How does a small protein grip a surface where nonpolar side chains lie among acidic ones and stretches of polar backbone? Covering the nonpolar parts is favorable, but any polar group that loses its water along the way needs a new partner. That is the problem posed by this site on 3-dehydroquinate dehydratase from Paracoccus, and the candidate here is a 65-residue helical minibinder.

The target sequence: MLGWLDHADTGGGDGAHARLSEIAATLAAEGLAVRGTVQTNLRRGGDDCHCDMVLRVLADDGPQVVISQDLGAGSQGCRLDADALEGAAQRVLATLPEGVAEGGAIVVLNKFGKQEMIGRGMVAVITAALDRGFPVLISVAPAHRPAFAEFAGELAVHLSPEAALEWCRDALAAARLTPAA

The starting binder: RRDLRRELIDLLRAYRRKKKELRRAVRRGDTEGAFEAFKEISRLFRAIKKAARRLDDDDGAAGIL

Structure prediction before any mutation:
């Protein structure tokens, strides 16, 4: 089961990241197994051109991951650090339960972005989680919706920010009822 | 009718085969293979839903007496 939040429904990317972080924290406080990443964008002095994109790897004791590059003065905006994103993905993979027989997990991912559009970044986590029968919740910017539709098609469920929390609970409960292969 | 049911069965078989390909790619850490397999699974799922909807419409029309 693959659910997604539209950034257009959360007032932009920061709103989507905040909602995903809130959902992950709520589910974890309920004693559910939550894995994945939550993103925070930090803007130095309110300048969107010089921001830090920071991931926290859930259920992992390691440090937060800066996935942006500061390319110095004169550079436009935040540039993605693809190697850091791949490192974060490997850390998430290491946290995943083997299957639903071990209780499964809800996998919350920050976004389906430029790296995911070409089959990199968090795609490894998405495909591993779905193969194991774990529900995945991710966010998508409007500019990336066509690529996400090509990737997931009708397997993906569009969720309002308000519906996503209960969807996660229901999806994990349904996954746990599926016999282990 | 019979042609629609055969199409649906063939699609379900292709879908099952591609899910096995996805699992093998994931187990090997072959992210490129997993990405391509998942995209094909998505296309097959859409085709399955379309075929199933057409079969249901045909049965519903035949059931009006």
């Amino acid at each position: 089961m693959l659910g997604w939040l539209d950034h257009a429904d959360t007032g932009g990317g920061d709103g989507a990241h905040a909602r995903l972080s809130e959902i992950a924290a709520t589910l974890a406080a309920e004693g559910l197994a939550v894995r994945g990443t939550v993103q925070t964008n930090l803007r130095r002095g309110g300048d969107d051109c010089h921001c830090d994109m920071v991931l926290r790897v859930l259920a992992d004791d390691g440090p937060q991951v800066v996935i942006s590059q500061d390319l110095g003065a004169g550079s436009q905006g935040c540039r993605l650090d693809a190697d850091a994103l791949e490192g974060a993905a490997q850390r998430v993979l290491a946290t995943l339960p083997e299957g639903v027989a071990e209780g499964g997990a809800i996998v919350v991912l920050n976004k389906f972005g430029k790296q995911e559009m070409i089959g990199r970044g968090m795609v490894a986590v998405i495909t591993a989680a779905l193969d194991r029968g774990f529900p995945v919740l991710i966010s998508v910017a409007p500019a990336h919706r066509p690529a996400f539709a090509e990737f997931a098609g009708e397997l993906a469920v569009h969720l309002s920010p308000e519906a996503a929390l209960e969807w996660c609970r229901d999806a994990l409960a349904a996954a746990r009822l599926t016999p282990a292969a | 009718r019979r042609d629609l049911r055969r199409e649906l069965i063939d699609l379900l078989r292709a879908y099952r085969r591609k899910k096995k390909e996805l699992r093998r790619a994931v187990r090997r850490g072959d992210t490129e293979g997993a990405f391509e397999a998942f995209k094909e699974i998505s296309r097959l799922f859409r085709a399955i839903k379309k075929a199933a909807r057409r079969l249901d419409d045909d049965d519903g029309a035949a059931g009006i007496l």

The structures are computed rather than measured, so every effect on binding drawn from them is a prediction too.

At the start, the binder's first helix sets L22, R23 and V26 against the target helix bearing T127, A128 and D131. Its second helix lays F35 against target I118, G119, V123 and F151, and F38 against T127, L130, F151, A152 and L155. Farther along, binder S42, F45 and K49 follow the target from F151 to L155. Each round makes replacements in the template, the best design so far.

Round 1 brings R23I and F35N. Relative to the template, predicted affinity is sharply lowered. Binder R23 had formed a salt bridge with target D131 and a hydrogen bond to its backbone, and an isoleucine side chain can do neither. Asparagine, meanwhile, offers a small polar amide where F35 had covered a nonpolar patch. The variant has no reliable modeled placement, and either loss could be responsible. The template stays.

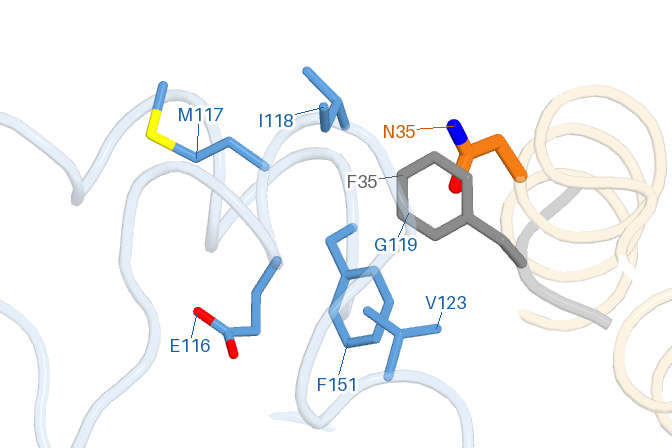
F35N near target I118, G119, V123 and F151, with the old side chain in gray, the new one in orange and target residues in blue. These views use one predicted model apiece and draw its polar contacts as dashes; the description keeps to bonds found in a majority of the models.

In round 2, V26I with F45D is expected to leave the binder less able to bind. Isoleucine keeps the valine's contacts with target T127 and A128 and also reaches D131. Aspartate at 45 still touches target L155, but it puts a negative charge near E154, against which the phenyl ring had rested. Repulsion is a tempting explanation, though this pair cannot separate it from the added bulk at 26. Neither replacement is kept.

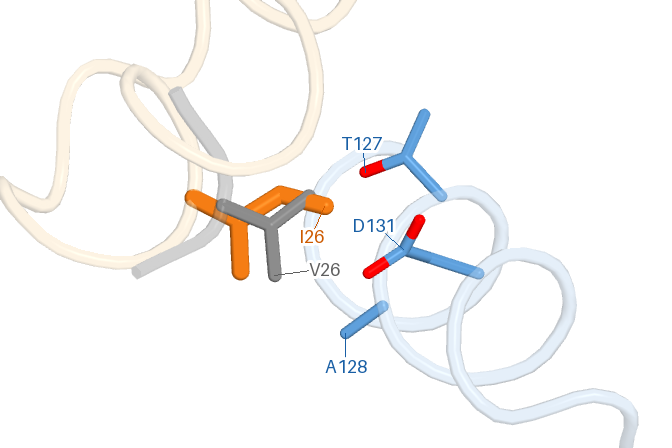
V26I beside target T127, A128 and D131.

With V26Q and S42H introduced in round 3, computed affinity falls steeply. Binder S42 had sat against target A152, hydrogen bonding to the backbone of F151 and A152, and a histidine ring may not fit so close to the main chain. Glutamine also puts a long polar group in place of the compact valine on target T127 and A128. No dependable bound arrangement emerges to check either idea, and the template is unchanged.

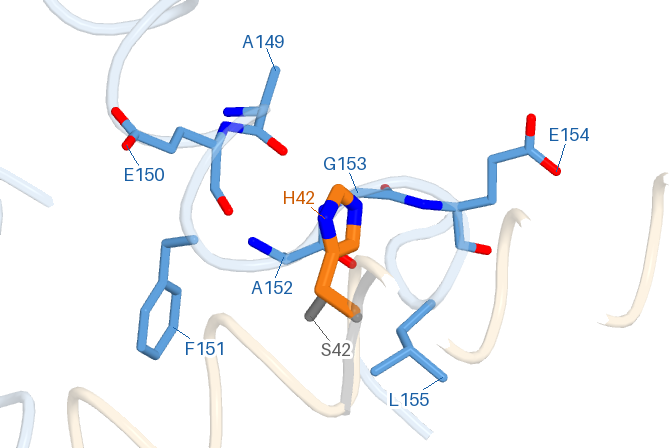
S42H overlaid on the template's pose, near target F151, A152, G153 and L155.

For round 4, consider R1S and E32Q. Against the template, modeled affinity is raised. Binder position 1 has no lasting contact with the target before or after. E32 had none either, but Q32 hydrogen bonds to the backbone of target I118 and G119. Glutamine's amide can donate hydrogen bonds to backbone carbonyls, which a charged glutamate cannot, making it the likelier contributor. Both replacements enter the template.

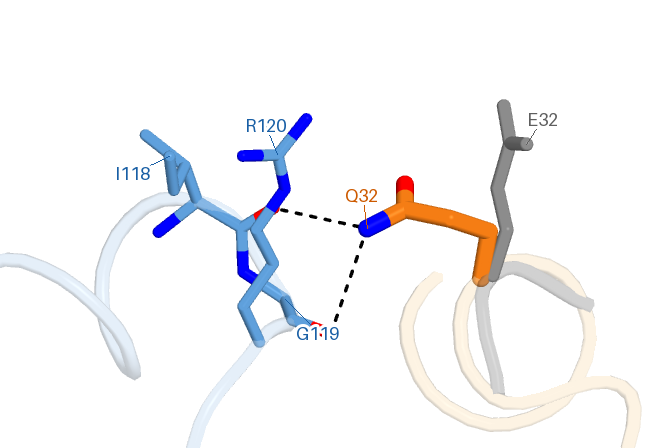
E32Q beside target I118, G119 and R120.

The T31I and K49Y variant of round 5 is predicted to be much less able to bind. In the template, binder T31 touches target V123 and A124, and K49 forms a salt bridge with E154. Now the binder shifts on the target, I31 touches only A124, and Y49 finds no steady partner. Losing the charge pair plausibly loosens that end of the helix, although I31 may contribute to the shift. Both are dropped.

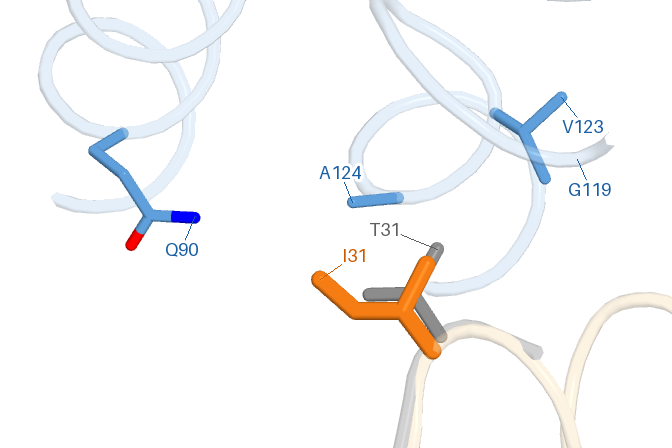
T31I with target Q90, G119, V123 and A124.

With F35M and K49Y in round 6, predicted affinity drops a long way. The lysine that paired with target E154 is gone again. Methionine keeps position 35 nonpolar, but a flexible chain may cover target I118, V123 and F151 less well than a flat ring. The complex is too uncertain to read new contacts from, and methionine cannot be judged apart from the tyrosine. The template stands.

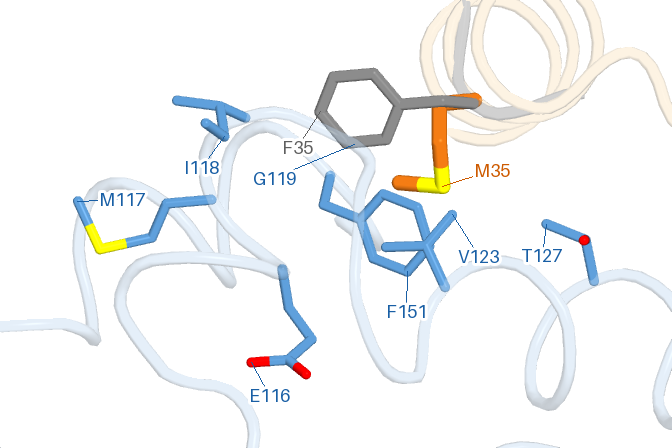
F35M overlaid on the template's pose, among target I118, G119, V123 and F151.

Round 7 pairs L22I with R46M. Compared with the template, computed affinity is greatly lowered. Binder L22 had rested on target T127, whereas isoleucine, which branches closer to the backbone, only grazes D131. M46 lies against target E154 more fully than arginine did, but removes a positive charge near that acid. Lost packing at 22, poorer electrostatics at 46, or both could account for the result. Neither goes forward.

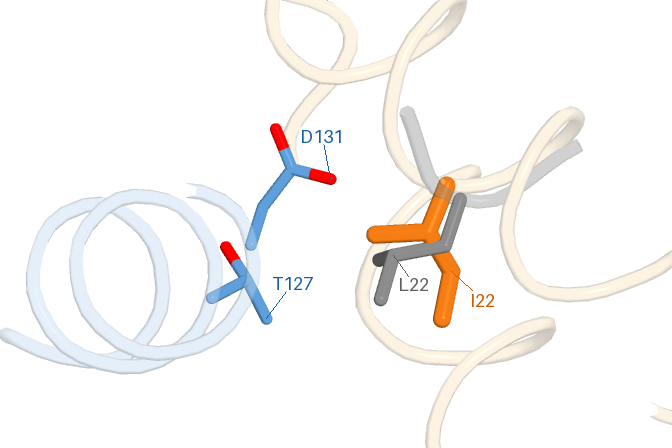
L22I beside target T127 and D131.

In round 8, S42Y with K49S is expected to leave the binder far less able to bind. Tyrosine puts a large ring where serine had nestled against the backbone of target F151 and A152. Serine at 49 lacks both the reach and the charge for a salt bridge with E154. Crowding and a lost charge pair are reasonable suspects, but the binder cannot be placed with confidence. The template carries on.

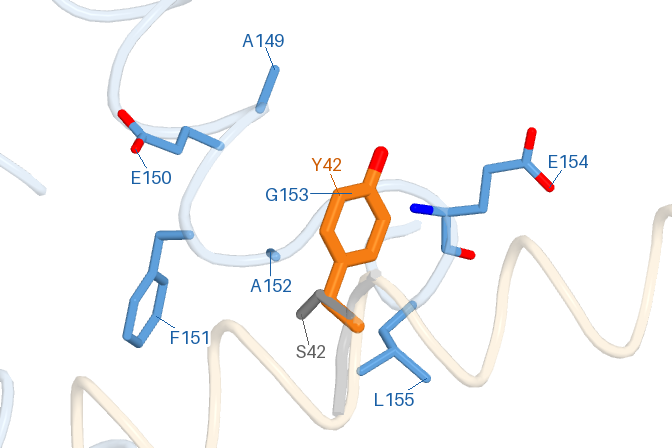
S42Y overlaid on the template's pose, along target A149 through L155.

With V26I and F45V in round 9, modeled affinity falls. I26 again adds a contact with target D131. The smaller V45 keeps target L155 but lets go of E154, which binder R46 now leans on, and binder F38 loses touch with target A152. Both variants containing V26I have fared worse, which casts suspicion on it, though both also remove the ring at 45. The pair is set aside.

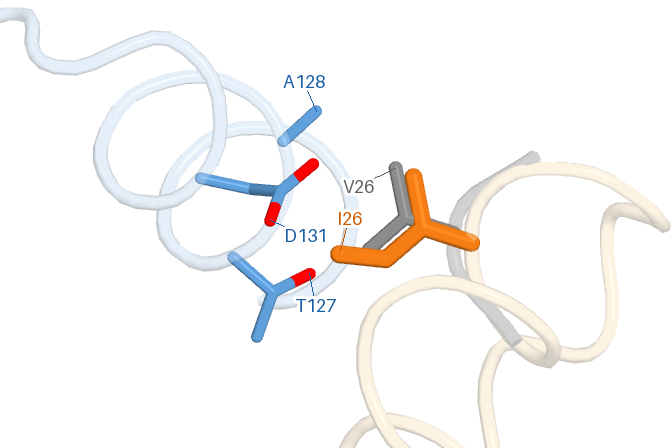
V26I with target T127, A128 and D131 around it.

For round 10, take R23Y and F35Q. Predicted affinity is far below the template's. As in round 1, the binder gives up the arginine paired with target D131 and brings an amide to the nonpolar patch around V123 and F151. Different side chains thus give a similar result, but with no trustworthy structure and the same positions changed together, the blame cannot be divided. Neither is retained.

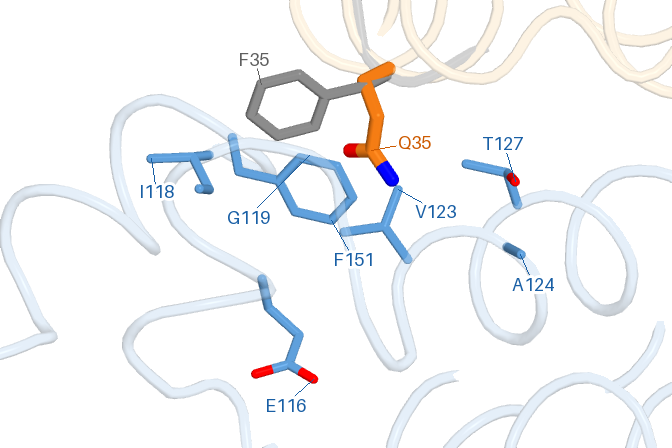
F35Q overlaid on the template's pose, near target I118, G119, V123 and F151.

Round 11's variant, T31K with F35N, is predicted to be much less able to bind. Lysine brings a long charged chain to where threonine met target V123 and A124, and asparagine again replaces the ring at 35. The modeled binder settles into no convincing position. Because R23 is intact this time, the case for F35 mattering grows, though K31 could be harmful in its own right. The template remains.

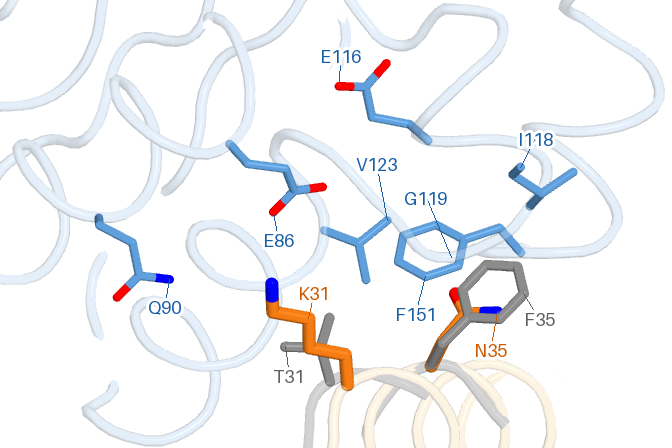
F35N and T31K overlaid on the template's pose, with target E86, Q90, I118, V123 and F151.

With L22W and R46K introduced in round 12, computed affinity rises. Where leucine touched only target T127, tryptophan spreads across T127, L130 and D131. Its neighbors adjust as well: binder V26 reaches D131, R27 forms a salt bridge with it, and R23 stops packing against it while gaining a hydrogen bond to the backbone of target A181. K46, like the arginine before it, only brushes target E154. The broad indole ring is therefore the more plausible source of the gain, and both replacements join the template.

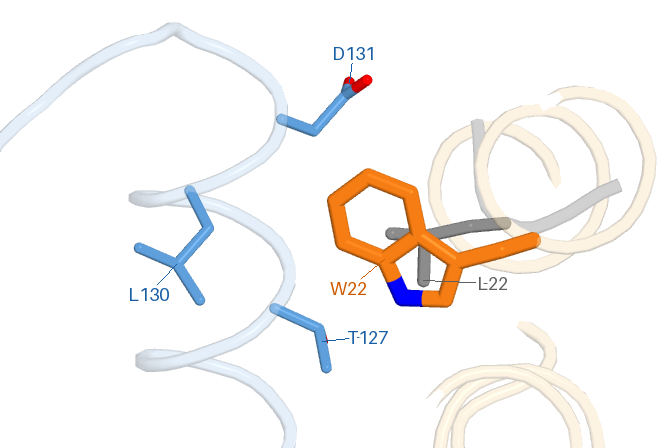
L22W beside target T127, L130 and D131.

In round 13, consider F35Y and I41E. Relative to the updated template, predicted affinity is sharply lowered. Tyrosine adds just a hydroxyl, but burying it near target I118, V123 and F151 could be costly. Binder I41 had only skimmed target L155, and glutamate there brings a charge near that leucine and might also unsettle the binder's own packing. No reliable complex is available to distinguish these possibilities, and both are discarded.

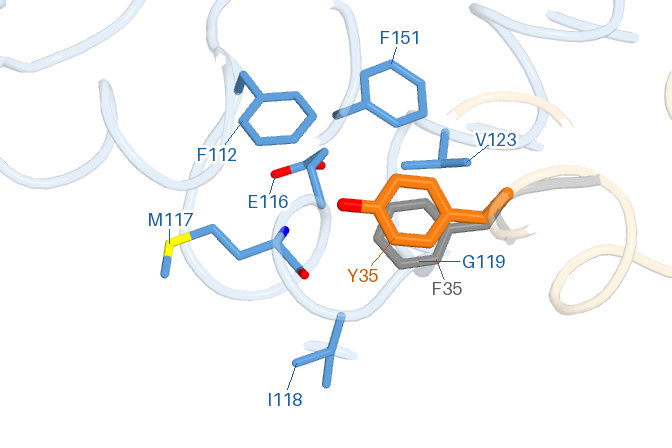
F35Y overlaid on the template's pose, among target F112, I118, G119, V123 and F151.

The F45Y and D59H variant of round 14 is expected to be about as able to bind as the template. Y45 rests on target E154 and L155 just as phenylalanine did, so a hydroxyl appears tolerable here. Binder position 59 makes no steady contact in either form. R23 loses its hydrogen bond to target A181 at no evident net cost. The template is kept as it was.

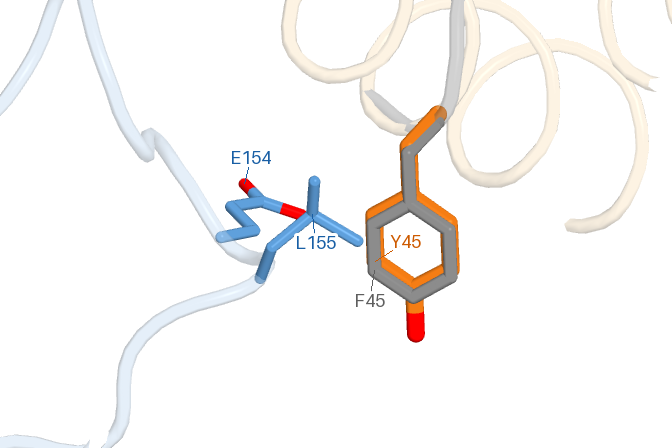
F45Y beside target E154 and L155.

With T31I and F45D in round 15, modeled affinity holds roughly steady. I31 preserves the contacts with target V123 and A124, while D45 touches L155 and again sits near the like charge of E154. The contacts do not explain why that charge is tolerated. Still, the result suggests that K49Y and V26I mattered more in rounds 5 and 2, with the caveat that the template has changed since then. Neither replacement is adopted.

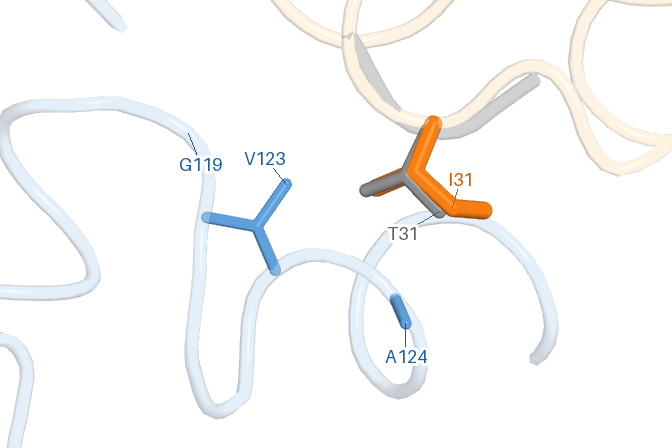
T31I near target G119, V123 and A124.

Round 16 brings S42A and L65M. Predicted affinity is neither clearly raised nor lowered. Alanine gives up serine's hydrogen bonds to the target backbone but fits against A152 and L155, and binder position 65 has no steady contact either way. Set beside the histidine and tyrosine variants, this suggests that small size matters more at 42 than hydrogen bonding does. The template does not change.

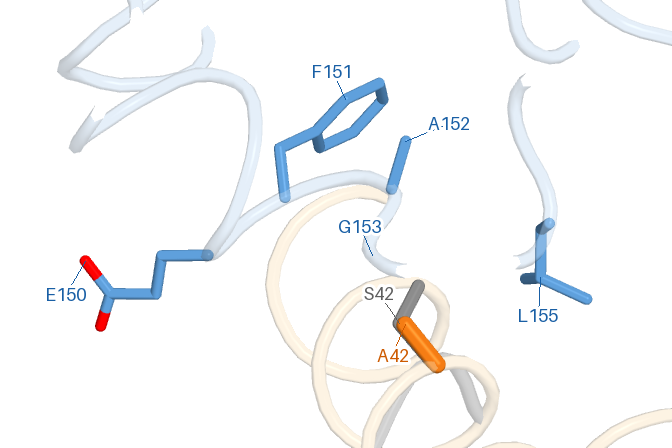
S42A with target F151, A152, G153 and L155.

The best design overall is the one from round 12, which carries R1S, L22W, E32Q and R46K. It is predicted to bind far better than the starting binder, and its interface is modeled with confidence.

Its sequence: SRDLRRELIDLLRAYRRKKKEWRRAVRRGDTQGAFEAFKEISRLFKAIKKAARRLDDDDGAAGIL

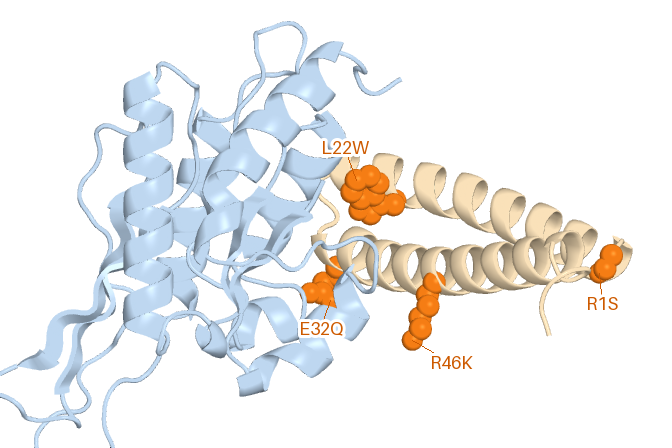
The whole final complex, with the target in pale blue, the binder in pale orange and side chains that differ from the start as orange spheres.

So what does this target want? Replacements always came in pairs, so each positional lesson is an inference. The predictions favor an aromatic center, with binder F35 on target I118, G119, V123 and F151, alongside F38, which was never varied, on L130, F151, A152 and L155. They also favor a broad ring at binder position 22, spanning target T127, L130 and D131, and a neutral hydrogen bond donor at 32 for the backbone of I118 and G119. Positive charges meet the flanking acids, with binder R23 and R27 at target D131 and binder K49 at target E154.

Binder position 42 does best when small, as serine or alanine, and 26 as a compact valine. Position 45 looks more forgiving, and 31 can accept isoleucine in at least one setting. The predictions argue against bulk at 42 and against removing the charge at 23 or 49, and they disfavor isoleucine at 22 combined with methionine at 46. Most consistently, they argue against replacing F35, since every variant without it is predicted to bind far less well.